Side-chain replacements in a nanobody against a tetratricopeptide repeat protein

The target was a tetratricopeptide repeat protein from Endozoicomonas: MKRLIPLLFAVLLTGCAGSGQIAYISPSILGGGSPYSDRSDAVGTLLDQAWNAMAEDELSRAGSALSRAMRISPTDPSVYYLMAQLRKEQGQYDQARELAGRALSLGPNHGLKRQLNAFLANLG

The starting binder, a nanobody numbered sequentially along its chain, was: QVQLQESGGGLVQAGGSLRLSCAASGRTEIAKSVGWFRQAPGKEREFVAAINWLYGRTYDADSVKGRFAISRDNAKNTVYLQMNSLKPEDTAVYYCAAGLRYRIKTPAEEYAYWGQGTQVTVSS

Predicted complex (target, then binder):
């Protein structure tokens, strides 16, 4: 679901019509919708920034956020997963595969493990 | 190369609902975004809605916002357009199109692959 907010009613050029429209419209362009938006820690914030940057093809911005996340938590499997996705988007498939393997070795939860296995399968 | 096949078009009464499907085949890994366009007789092709495949970000044209919802089923390589509260002015041939970038773009020339279209007719 996608959306807008009242104090943002000029940002996406949505009208101020109907209070119910805000409930149906998420701020997808302004950083909503990442799987990391529920994390309250510094690394979670950086993962959210990287996800949103990659969704907009802003790979340099994603790389900067992920480099900072790596320095804060070099053993967080989610950081390696997003680094792998970044390398894949850059066409660096061998590096992507290595980073996903590293993420698996760090003991990811079941959800992330499924994502990593699917990622590796799609790399070929 | 990506092949796109629309289905689900037809005749529906004003106020009714219809769900269009766009099934993707071929090298689907290169189709990073999928959009729906429509073209009424004598009019230019018009952007309706789009979704990026991996990150799930969506964008709806103002003319359909709140009435149409785009979604995807990655397991079936299929994108859906749920059309509710249909109006006679929604009558058109609906095309799905695939873009090679995750950032959603509205001009038709940003989309590299096109389906053949499905007719939607909304009677008063």
């Amino acid at each position: 679901m996608k959306r807008l907010i009242p104090l943002l009613f000029a940002v996406l050029l949505t009208g101020c019509a109907g209070s119910g429209q805000i409930a149906y419209i998420s701020p997808s362009i302004l950083g909503g919708g990442s799987p990391y938006s529920d994390r309250s820690d510094a690394v979670g914030t950086l993962l959210d920034q990287a996800w949103n940057a990659m969704a907009e093809d802003e790979l340099s911005r994603a790389g900067s956020a992920l480099s900072r996340a790596m320095r804060i938590s070099p053993t967080d499997p989610s950081v390696y997963y997003l680094m792998a996705q970044l390398r894949k988007e850059q066409g660096q498939y061998d590096q992507a595969r290595e980073l996903a393997g590293r993420a698996l070795s760090l003991g990811p939860n079941h959800g992330l493990k499924r994502q990593l296995n699917a990622f590796l399968a799609n790399l070929g | 190369q990506v092949q796109l096949q629309e289905s689900g078009g037809g005749l529906v009464q004003a106020g009714g609902s219809l769900r269009l499907s766009c099934a993707a085949s071929g090298r689907t890994e290169i189709a990073k975004s999928v959009g729906w366009f429509r073209q009424a007789p004598g009019k230019e092709r018009e952007f309706v809605a789009a979704i990026n495949w991996l990150y799930g970000r969506t964008y709806d044209a103002d003319s359909v916002k709140g009435r149409f919802a785009i979604s995807r089923d990655n397991a079936k390589n299929t994108v859906y357009l749920q059309m509710n509260s249909l109006k006679p002015e929604d009558t058109a041939v609906y095309y799905c199109a695939a873009g090679l970038r995750y950032r959603i773009k509205t001009p038709a020339e940003e989309y590299a692959y096109w389906g053949q279209g499905t007719q939607v007719t909304v009677s008063s």

All structures and effects on binding were computed, and none was tested by experiment.

The first replacement, Y55H in CDR2, was predicted to be detrimental to binding. The binder's Tyr55 had rested against the target's helical residues Trp51, Met54 and Ala55, whereas the histidine mutant could not be placed reliably. A smaller, more polar ring probably covered this hydrophobic patch less well. The starting design remained the baseline.

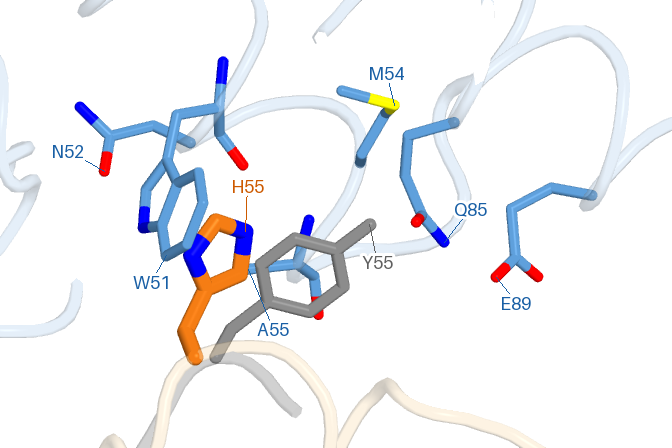
Y55H laid onto the earlier pose near target Trp51, Met54 and Ala55, with the old side chain gray, the new one orange and target residues blue. Each close-up shows one of several predicted models, with close polar atoms joined by dashes; the text goes by what most predictions agree on, which may be fewer bonds.

The R103L mutant, altered in CDR3, was seemingly a weaker binder when modelled with the target. Arg103 had formed salt bridges with target Glu56 and Glu58, along with hydrogen bonds to Glu56 and Asp57. Leucine gave no dependable pose, plausibly because it offered this acidic stretch no opposite charge.

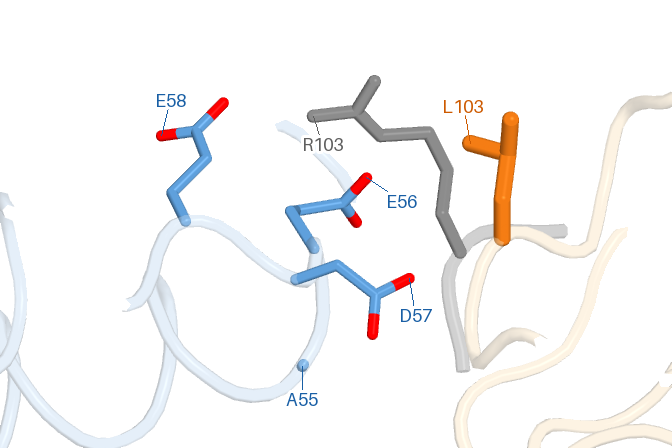
R103L laid onto the earlier pose beside target Glu56, Asp57 and Glu58.

Of the baseline and the T58Y mutant, the better predicted binder was the mutant, by a wide margin. Thr58 in CDR2 had made no lasting contact. Tyr58 lay against Gly31 and Gly32 in a target loop, with a hydrogen bond between its backbone and that of Gly31. Glycines leave the main chain exposed, which may have suited a flat ring. The binder also shifted: its Arg57 left target Ala55 and Glu56 to contact Leu30 and hydrogen-bond to the backbones of Pro27 and Gly31. This mutant became the baseline.

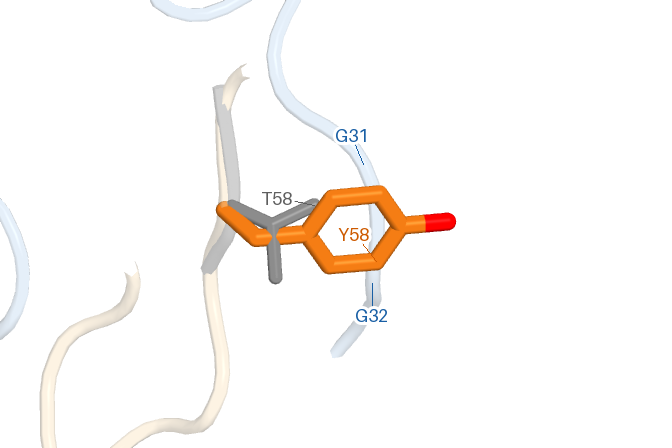
T58Y beside target Gly31 and Gly32, with the old binder laid onto the new pose.

Y58R was evaluated next and was predicted to bind far more weakly than the baseline. Arginine only grazed target Ser28, Leu30 and Gly31. The pose shifted, with binder Arg57 returning to target Ala55 and Glu56 and binder Leu54 settling against target Gln85. Since neither threonine nor arginine held the glycine loop, the ring seemed to matter more than length. Tyr58 was kept.

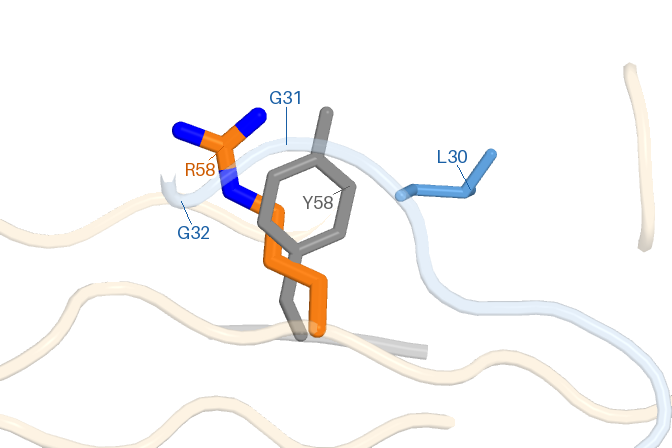
Y58R beside target Leu30, Gly31 and Gly32.

The CDR3 replacement Y102N outperformed the baseline in predicted binding. Tyr102 had leaned on target Ala55 and Glu89, hydrogen-bonding to Glu89 and, through its backbone, to Asp57. Asparagine retained the Ala55 contact and the backbone bond, and added hydrogen bonds to Asp57 and the backbone of target Met54. Binder Tyr55 also gained a hydrogen bond to target Glu89. A compact amide apparently fitted these polar groups better than a bulky ring, and Y102N was carried forward.

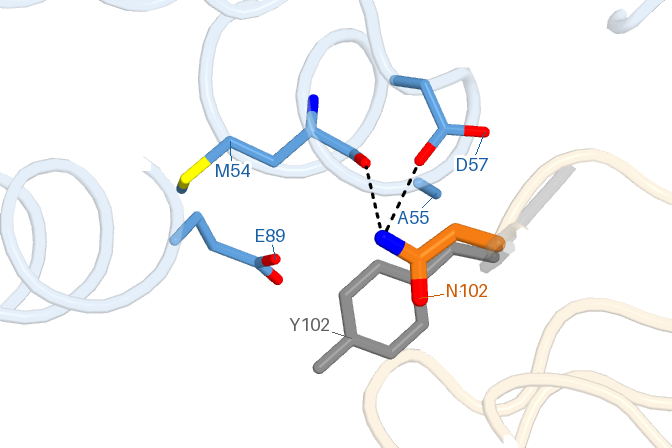
Y102N among target Met54, Ala55, Asp57 and Glu89.

In silico, L54S in CDR2 was expected to raise affinity. Leucine had only brushed target Trp51, Gln85 and Glu89, and serine was similarly marginal near Trp51 and Gln85. Its binder neighbour Tyr55, however, gained a hydrogen bond to target Gln85, so removing bulk may have let that tyrosine settle. Ser54 joined the baseline.

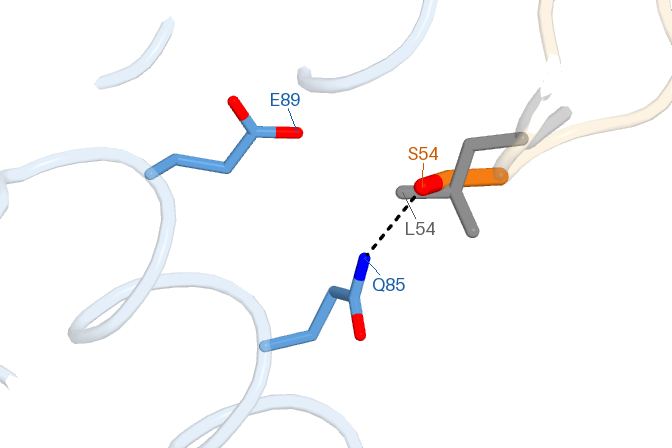
L54S near target Gln85 and Glu89.

As far as predicted binding went, the reversion N102Y was detrimental. Tyrosine again lay against target Glu89, but gave up the asparagine's side-chain hydrogen bonds to target Asp57 and the Met54 backbone. The preference for asparagine thus held with Ser54 present in the binder, and Asn102 stayed.

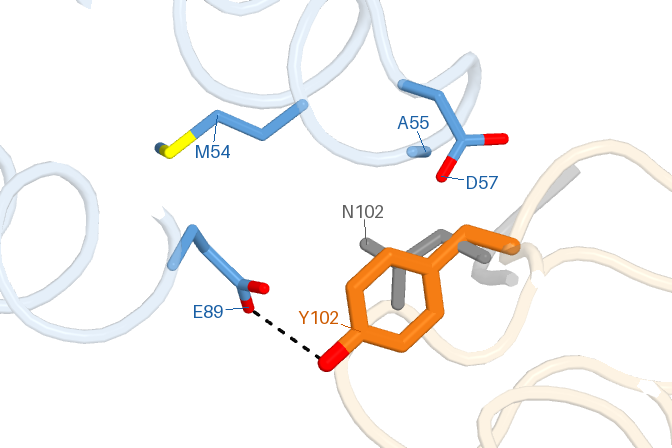
N102Y among target Met54, Ala55, Asp57 and Glu89.

Modelled in the complex, the I104L mutant appeared to be a much weaker binder. Ile104 in CDR3 had made a hydrophobic contact with Ile25 in a target loop, and with leucine no reliable arrangement emerged. The two side chains are isomers, so their branching may have mattered, although this contact alone hardly explained so large a loss.

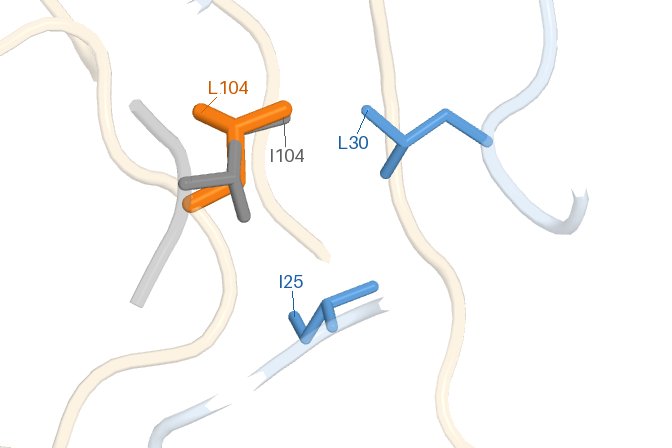
I104L laid onto the earlier pose near target Ile25 and Leu30.

Between the baseline and the E29D mutant, neither was the better predicted binder. Glu29 in CDR1 had no consistent partner, and aspartate only skimmed target Tyr93. Shortening an acidic side chain at the fringe of the interface seemed to matter little, and Glu29 was retained.

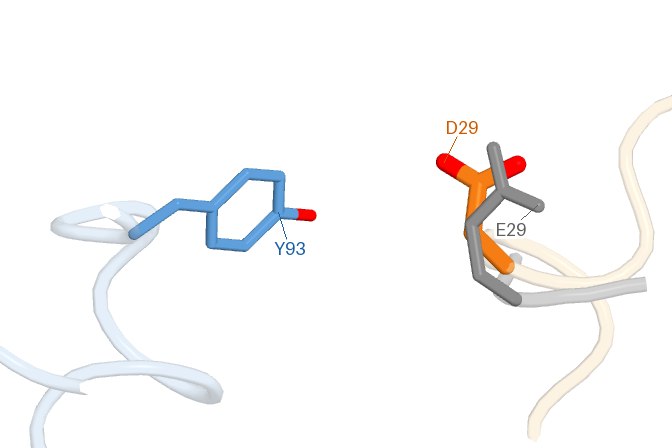
E29D near target Tyr93.

On evaluation, the T106R mutant was predicted to bind much more weakly than the baseline. Thr106 in CDR3 had hydrogen-bonded to the backbone of target Ile22 while nestling against Ile25, a double role suited to its hydroxyl and methyl groups. The mutant had no trustworthy pose, suggesting that a long, charged side chain did not fit there.

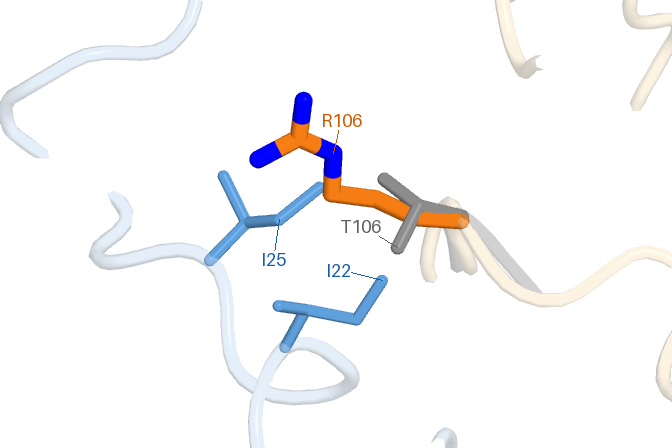
T106R laid onto the earlier pose beside target Ile22 and Ile25.

Y55E fell far short of the baseline in computed binding. By now binder Tyr55 contacted target Trp51, Met54, Ala55, Gln85 and Glu89, with hydrogen bonds to Gln85 and Glu89. The glutamate mutant could not be positioned with confidence. It presumably lost hydrophobic coverage, as proposed for histidine, while also bringing a negative charge near target Glu89.

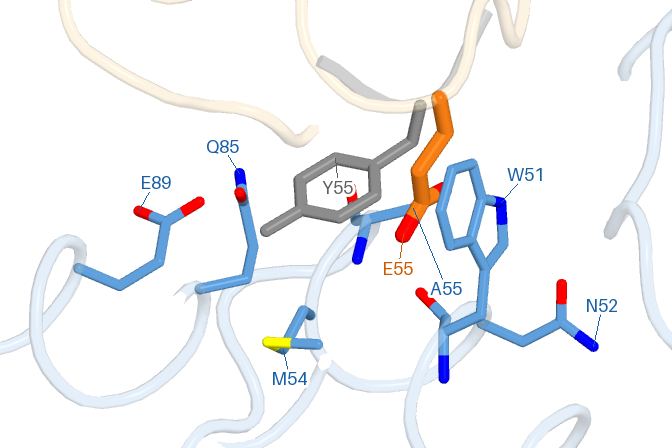
Y55E laid onto the earlier pose among target Trp51, Met54, Ala55, Gln85 and Glu89.

S54A was not expected to alter affinity. Like serine, alanine scarcely reached target Trp51 and Gln85, and a new contact between binder Ile104 and target Leu30 brought no evident gain. The result suggested that the earlier benefit of serine came from its small size rather than its hydroxyl. The baseline kept Ser54.

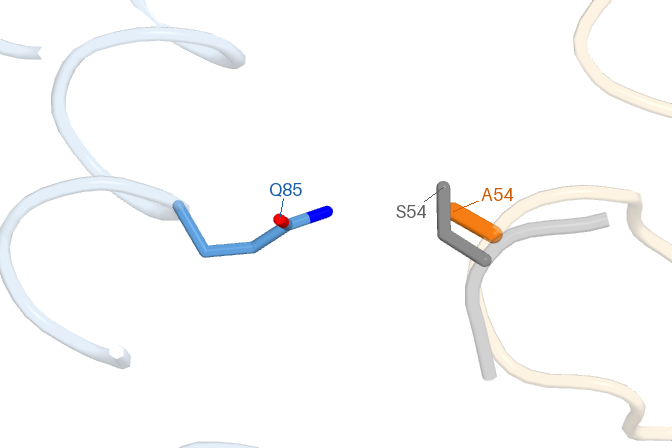
S54A near target Gln85.

For predicted binding, R101T in CDR3 was neutral. Arg101 had formed a salt bridge with target Asp57, which threonine hardly touched, while binder Ile104 again picked up target Leu30. Either the salt bridge contributed little or the new contact offset its loss. Arg101 stayed in the baseline.

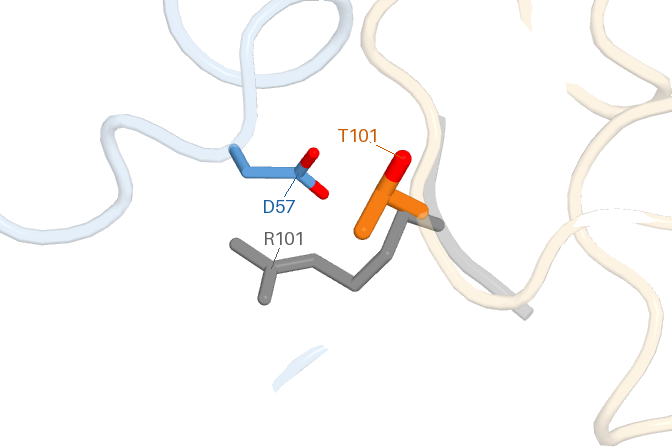
R101T near target Asp57.

The modelled N102R mutant was seemingly a far weaker binder. Arginine formed salt bridges with target Asp57 and Glu89, but lost the hydrogen bond to the target's Met54 backbone. In addition, binder Lys32 lost its salt bridge to Glu89, and binder Tyr55 no longer pressed against that glutamate. The long side chain probably gained its partners at its neighbours' expense, so adding an opposite charge was not enough.

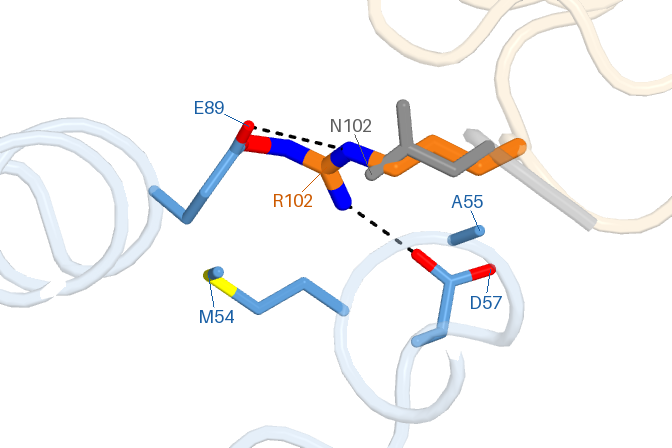
N102R among target Met54, Ala55, Asp57 and Glu89.

Of the baseline and the R103Y mutant, the better predicted binder was the baseline. Tyrosine kept contact with target Glu56 and the backbone hydrogen bond to Asp57, and found a new bond to the backbone of target Ile25. Binder Arg57 also gained contact with target Gly32. However, the salt bridges to target Glu56 and Glu58 vanished, as did hydrogen bonds to the Ala55 and Glu56 backbones. Together with the leucine mutant, this pointed to a need for positive charge at this position.

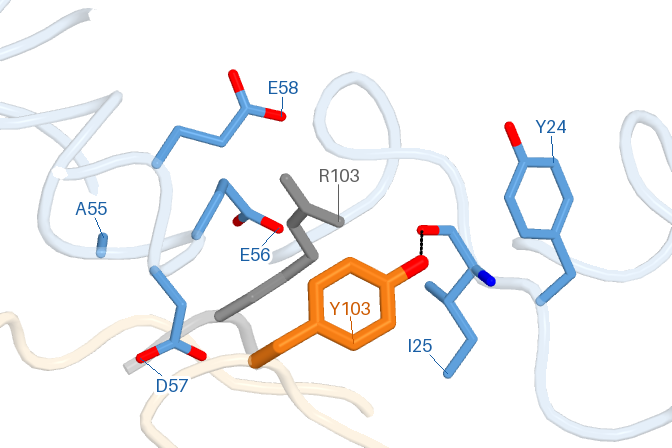
R103Y near target Ile25, Glu56, Asp57 and Glu58.

The best design overall was L54S+T58Y+Y102N, predicted to bind far better than the starting nanobody, with moderate confidence in its modelled interface. Its sequence was: QVQLQESGGGLVQAGGSLRLSCAASGRTEIAKSVGWFRQAPGKEREFVAAINWSYGRYYDADSVKGRFAISRDNAKNTVYLQMNSLKPEDTAVYYCAAGLRNRIKTPAEEYAYWGQGTQVTVSS

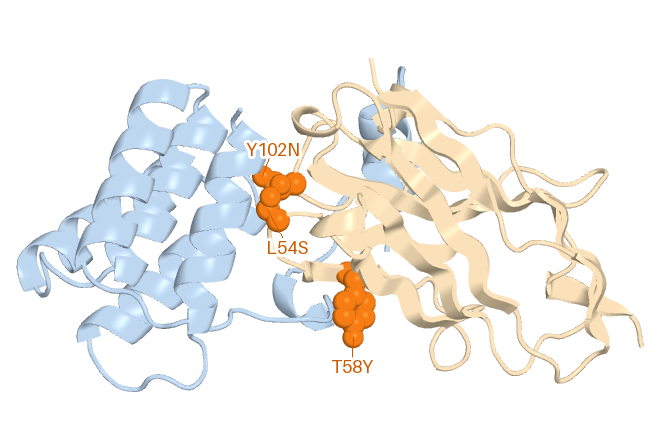
The whole final complex, with the target pale blue, the binder pale orange and the side chains of L54S+T58Y+Y102N as orange spheres.

For this target, the predictions favored aromatic rings in the binder's CDR2: Tyr55 on the target's helical patch around Trp51, and Tyr58 on its glycine loop, with a small serine or alanine at binder position 54. In CDR3 they favored a compact, neutral Asn102 bonding to target Met54, Asp57 and Glu89, a positive Arg103 facing target Glu56 and Glu58, and the β-branched Ile104 and Thr106 against target Ile25. Binder Lys32, Arg57, Tyr59 and Pro107 also made contacts but were never replaced, while positions 29 and 101 tolerated the replacements tried. The predictions argued against removing the rings at binder positions 55 and 58, neutralizing 103, changing the branching at 104, or placing bulky side chains at 54, 102 or 106.